User: An arginine stands among hydrophobic side chains on a helix of Rpo6, a DNA-directed RNA polymerase subunit from the TACK group. How does a nanobody meet that surface?

Target: MSKGNTSSSKFQVKIGPPWLTRFEKARILGIRALQISFGAPVLIPVEESENIDAIKIAERELEMGVLPIVIVRWTPEGRVQDIPLKFLKLSPP

Starting nanobody: QVQLQESGGGLVQAGGSLRLSCAASGRTSSINFMGWFRQAPGKEREFVAAISWIGGITYDADSVKGRFAISRDNAKNTVYLQMNSLKPEDTAVYYCAAVVVRTVGGRDYITDYWGQGTQVTVSS

Model: Structures and outcomes here are computed, with each effect inferred by comparing modelled interfaces. Numbering is sequential along each chain, not by antibody convention. The arginine, target Arg27, forms a salt bridge with binder Asp112. The nanobody's CDR3 loop pairs backbone to backbone with the target strand containing Val70 and Val72, while CDR1 and CDR2 rest on the helix. This is our working design.

User: Is the effect of V101K+G106L on affinity positive, negative or null?

Model: Strongly negative, by prediction. In CDR3, Val101 packs against target Ile31 and Gly106 grazes target Pro68. The candidate has no reliable placement; charge beside a hydrophobic residue or lost glycine flexibility could be responsible.

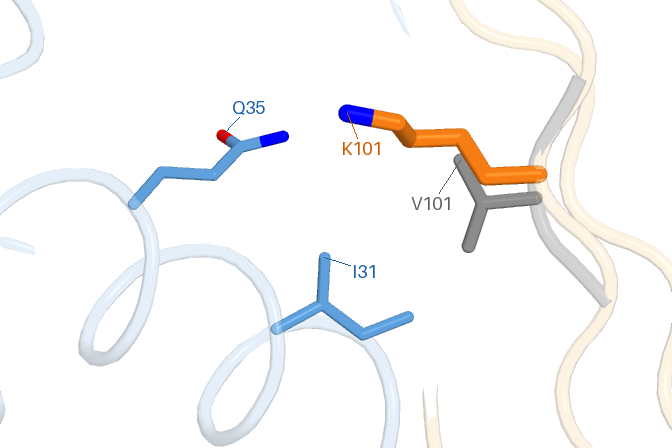
V101K near target Ile31 and Gln35, with old side chains gray, new ones orange and target residues blue. Throughout, dashed lines are the polar contacts of just the one model drawn; the discussion ignores those that don't recur across predictions.

User: Consider F33L+D112Y. Does it raise, lower or preserve binding?

Model: It lowers predicted binding sharply. CDR1's Phe33 covers target Gly30, Ile31 and Leu34, and Asp112 supplies the salt bridge. Both change, and with no trustworthy pose, neither can be singled out.

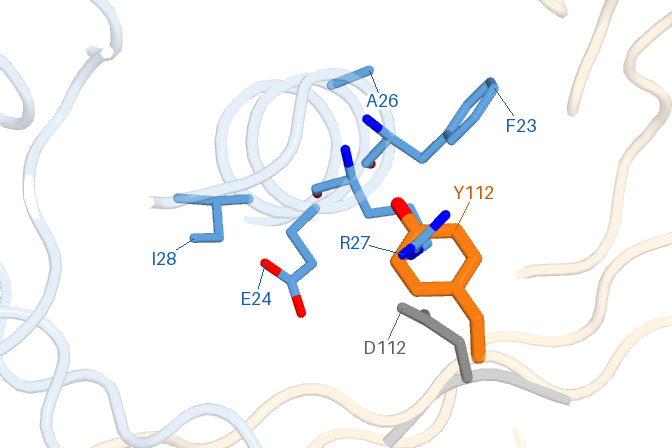
D112Y, overlaid on the earlier pose, near target Phe23, Glu24 and Arg27.

User: Is F33I+S52G worse than the working design?

Model: Yes, it is predicted to be worse. Ile33 keeps target Ile31 and Leu34 but loses Gly30, while CDR2's position 52 now only brushes Leu34. Smaller side chains probably cover the helix less well.

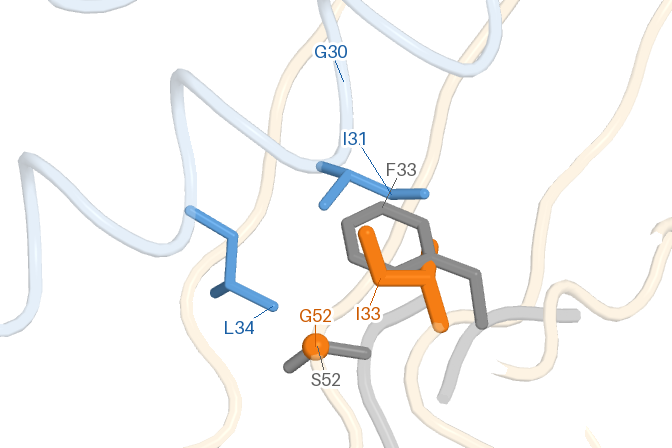
F33I+S52G beside target Gly30, Ile31 and Leu34.

User: Does I54F+Y109G+Y113F bind more tightly?

Model: No, modelled binding is far weaker, with an uncertain pose. Ile54 only skims target Phe38, and Tyr113 rests on target Trp74. Tyr109 spans target Val70, Val72 and Asp82, so removing its ring is my main suspect.

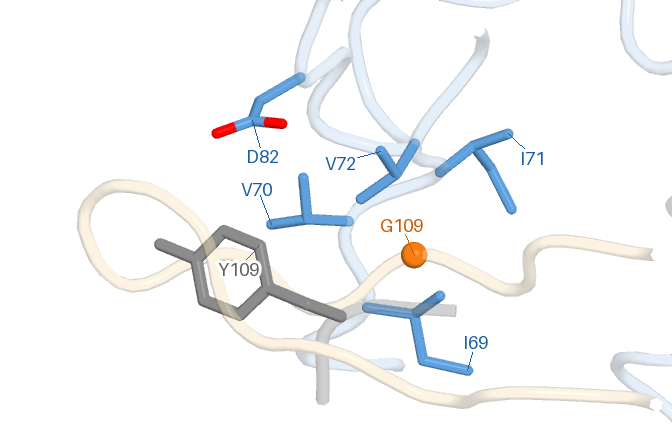
Y109G, overlaid on the earlier pose, near target Val70, Val72 and Asp82.

User: Is binding gained or reduced with R107Y+D112I?

Model: Reduced, in the prediction. Arg107 lies against target Pro68 and Val70, and isoleucine at 112 cannot form the salt bridge. Without a dependable pose, the new contacts are unknown.

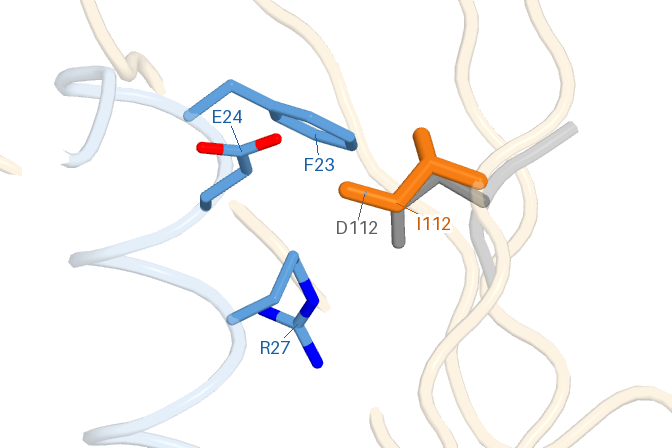
D112I near target Phe23, Glu24 and Arg27.

User: What effect does G106D+Y109P+I110V have?

Model: A large negative one is predicted, with no settled pose. Ile110 packs on target Ile31 and Ile69, and its backbone hydrogen-bonds to Val70 and Val72. Valine shortens that side chain, and proline next door may distort the pairing.

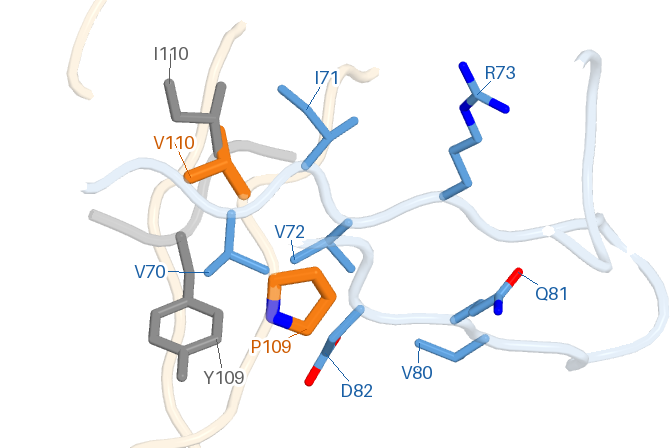
I110V and Y109P, overlaid on the earlier pose, along target Val70, Ile71 and Val72.

User: Take W53L+I57S+D108L. Does binding rise, fall or hold?

Model: Computed binding falls steeply, and the placement is unclear. Trp53 has no lasting target contact, but Ile57 packs on target Leu34 and Phe38. Asp108 hydrogen-bonds to target Gln35, which leucine's side chain cannot do.

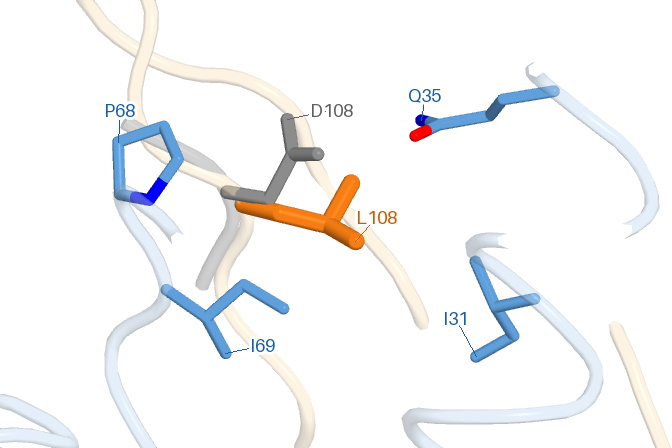
D108L near target Ile31, Gln35, Pro68 and Ile69.

User: Is I54S+D108L+Y109K a worse binder?

Model: Yes, far worse by prediction, with no credible pose. Two neighbors in the paired strand change together, and lysine probably replaces Tyr109's flat ring poorly over the target valines.

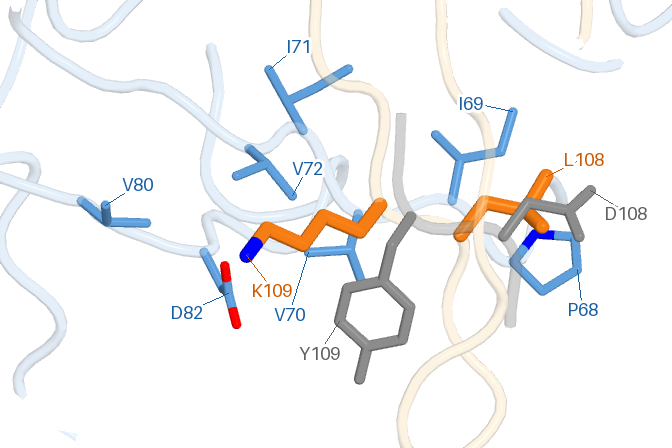
D108L and Y109K, overlaid on the earlier pose, near target Pro68, Val70 and Val72.

User: Does D108E+I110V+Y113E tighten binding?

Model: No, it is expected to be much weaker. The mutations lengthen Asp108, trim Ile110 and swap the ring against target Trp74 for a charge. Packing may suffer, though the pose is too uncertain to say.

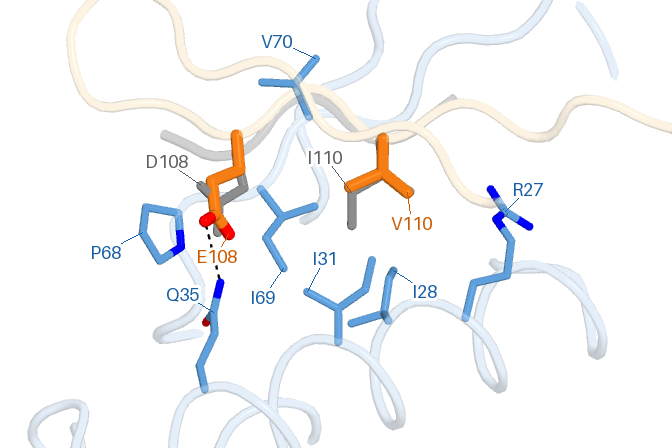
I110V and D108E near target Ile31, Gln35 and Ile69.

User: Gain or loss with V101L+Y109T+Y113F?

Model: A large predicted loss, again without a firm pose. Two changes are conservative, which points tentatively to threonine being too small to replace Tyr109 over target Val70 and Val72.

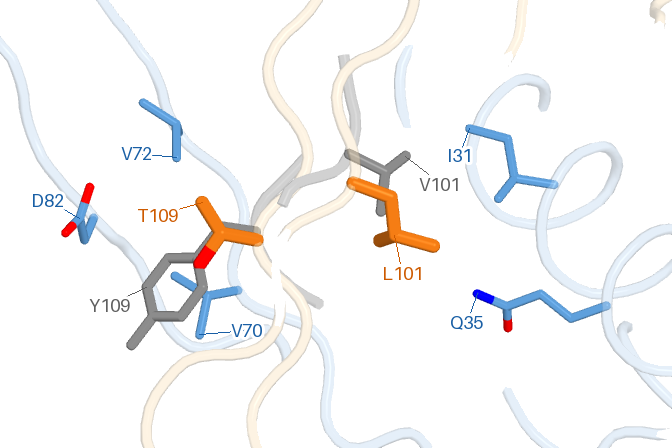
Y109T and V101L near target Ile31, Val70 and Val72.

User: Is I57S+D108L positive, negative or null?

Model: Negative in the model, with the pose unresolved. The drop is smaller than when W53L accompanied this pair, so binder Trp53 may matter indirectly, perhaps by shaping CDR2.

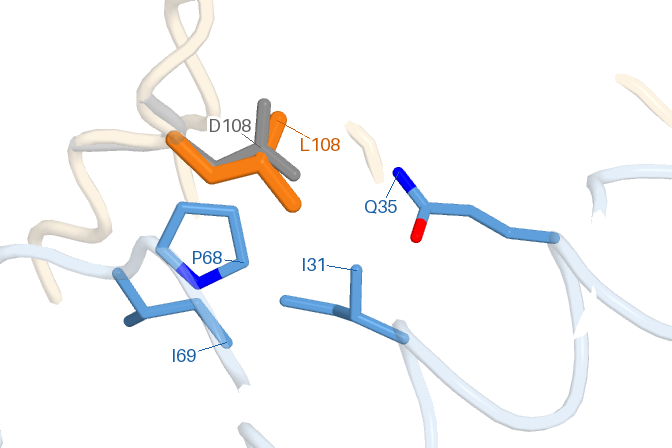
D108L beside target Ile31, Gln35, Pro68 and Ile69.

User: Consider I57S+R107L+T111S. What happens to binding?

Model: Predicted binding rises, and this becomes the working design. Leu107 keeps target Pro68 and Val70, a nonpolar patch that plausibly suits it better than arginine. Ser57 retains target Phe38 but loses Leu34, Ser111 only grazes Val72 and Trp74, and binder Tyr59 gains target Ser37. No mutation earns sole credit, but I57S is tolerated here, casting suspicion on D108L earlier.

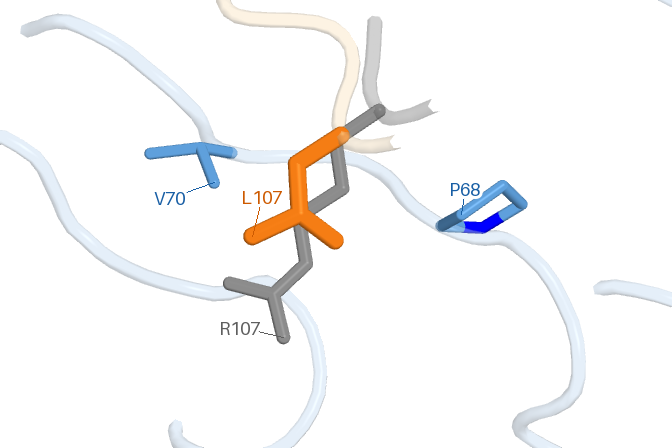
R107L against target Pro68 and Val70.

User: Is D108Q+S111D worse than this working design?

Model: Yes, predicted binding is much worse, with no reliable pose. Asp108 now holds target Pro68 and Val70 through its backbone only. Aspartate at 111 brings charge near target Val72 and Trp74, which may disturb the pairing.

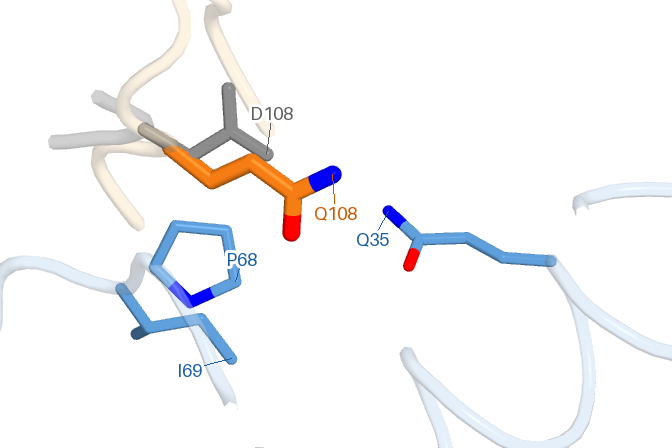
D108Q near target Gln35, Pro68 and Ile69.

User: Does R102G+D108Q+S111D bind more tightly?

Model: No, it too is modelled as far weaker and uncertainly placed. Binder Arg102 has no persistent target contact, and removing its side chain does not rescue the other two mutations.

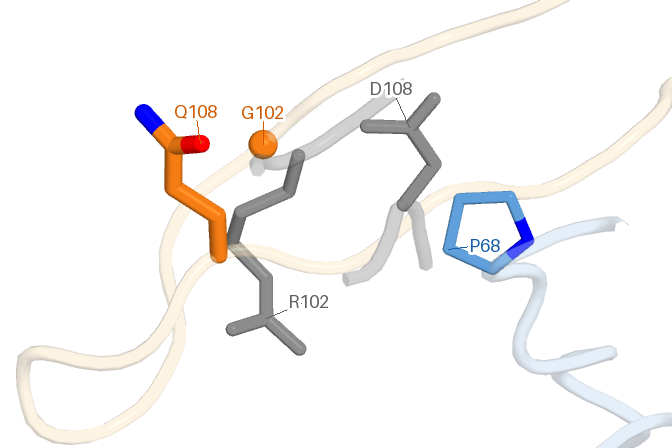
D108Q and R102G, overlaid on the earlier pose, with target Pro68.

User: Is binding gained or reduced with S52N+S57E+Y59I?

Model: Greatly reduced, by prediction, leaving no convincing pose. All three sit in CDR2, where Tyr59 touches target Ala33, Leu34, Ser37, Ala54 and Ile55. Isoleucine probably cannot span that patch, and glutamate brings charge beside target Phe38.

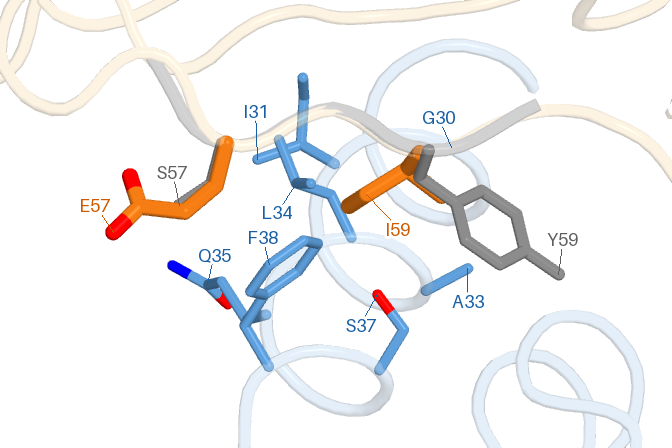
Y59I and S57E, overlaid on the earlier pose, near target Leu34, Ser37 and Phe38.

User: What is the effect of L107V+S111G+Y113L?

Model: Strongly negative, as computed. Val107 trades target Pro68 and Val70 for Ile69, while Gly111 and Leu113 keep their partners. The nanobody shifts, gaining some contacts but losing target Ala26, Gly30 and Phe33's hold on Leu34. Smaller side chains may seat the loop differently.

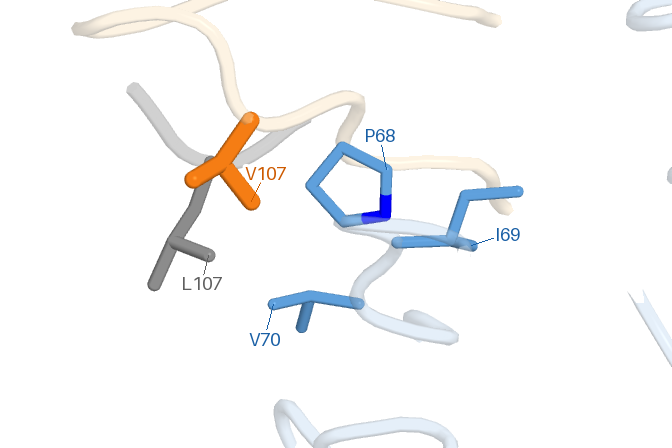
L107V beside target Pro68, Ile69 and Val70.

User: Does L107I+I110F raise, lower or preserve binding?

Model: It lowers predicted binding greatly. Ile107 keeps its partners, and Phe110 retains the backbone bonds while exchanging target Arg27 for Ile28 and Ile31. Binder Tyr59 loses target Ser37 and Ala54. These contacts hardly explain so large a drop.

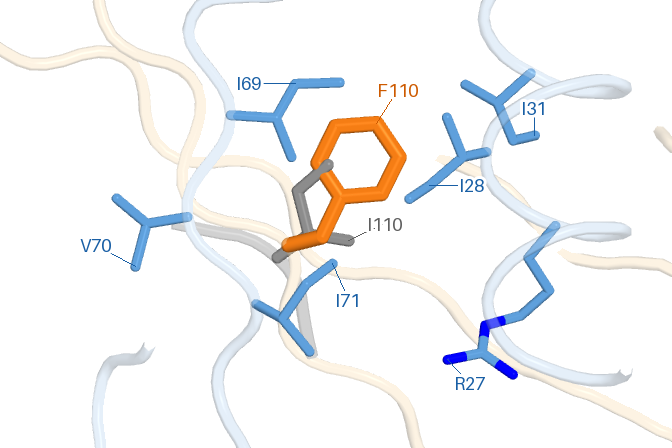
I110F among target Arg27, Ile28, Ile31 and Ile69.

User: Is S57Y+Y59E+L107Y worse?

Model: Yes, far worse in the model. Tyr107 still meets target Pro68 and Val70, but Tyr57 leaves Phe38 and Glu59 merely brushes Ile55. Binder Ile110 also loses target Arg27. Losing Tyr59's broad packing is a likely cause.

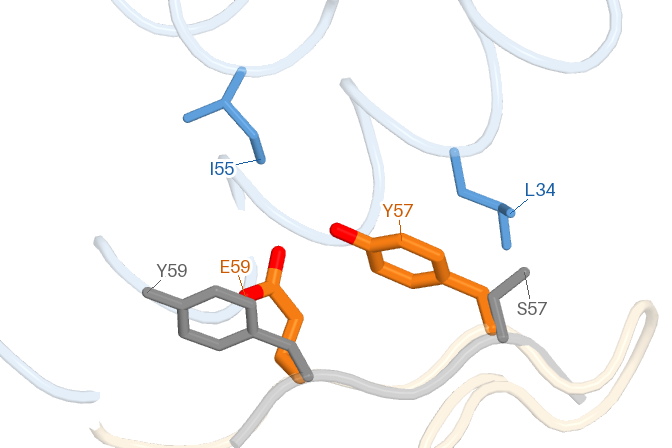
Y59E and S57Y near target Leu34 and Ile55, with the old binder overlaid on the new pose.

User: Does D108M+D112F bind more tightly?

Model: Yes, it is predicted to bind much more tightly and becomes the working design. Met108 keeps its backbone bonds and adds packing on target Ile31 and Ile69. Phe112 gives up the salt bridge but packs against target Phe23, Glu24, Arg27 and Ile71, with backbone bonds to Val72 and Trp74. The nanobody shifts: its Phe33 moves from target Ile31 and Leu34 to Phe23 and Arg27, and its Gln1 reaches Trp74. The pair probably fills the space between helix and strand, though their shares cannot be separated.

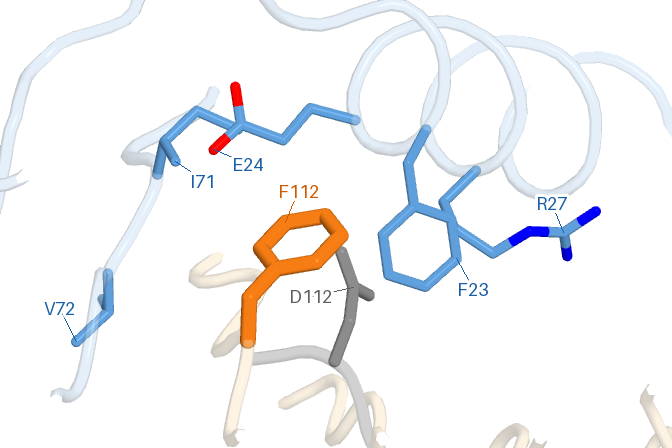
D112F among target Phe23, Glu24, Arg27, Ile71 and Val72.

User: Which design is best overall?

Model: That one, carrying I57S+R107L+D108M+T111S+D112F. Its interface is confidently modelled, and its predicted binding is far above the starting design's.

Final nanobody: QVQLQESGGGLVQAGGSLRLSCAASGRTSSINFMGWFRQAPGKEREFVAAISWIGGSTYDADSVKGRFAISRDNAKNTVYLQMNSLKPEDTAVYYCAAVVVRTVGGLMYISFYWGQGTQVTVSS

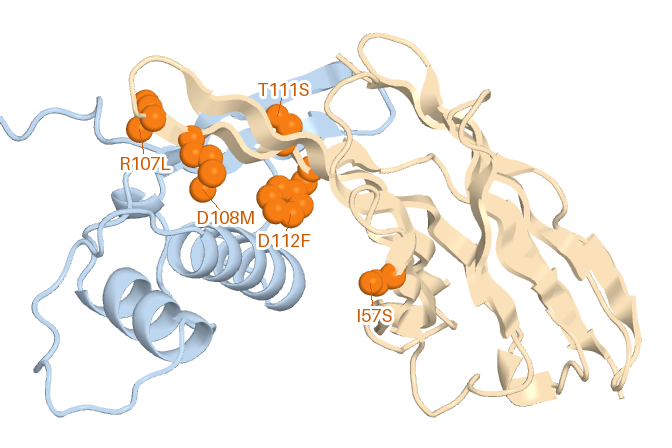
The final complex, with the target pale blue, the binder pale orange and mutated side chains as orange spheres.

User: What does this target want from a binder?

Model: The predictions favor a CDR3 strand whose backbone, at 108, 110 and 112, pairs with target Pro68, Val70, Val72 and Trp74. Toward the helix they favor methionine at 108, isoleucine at 110 and phenylalanine at 112, so target Arg27 needs no acidic partner. Along the strand they favor Leu107 and Tyr109 over the target valines and Tyr113 against Trp74. Binder Phe33, Phe37, Val99 and Trp114 surround target Phe23.

Hydrophobicity alone seems insufficient, since candidates with leucine at 108, or isoleucine or tyrosine at 112, lose predicted binding. The predictions also discourage replacing Tyr109 or Tyr59, resizing Ile110, and adding charge beside nonpolar patches. Every candidate combines mutations, so these preferences remain inferences.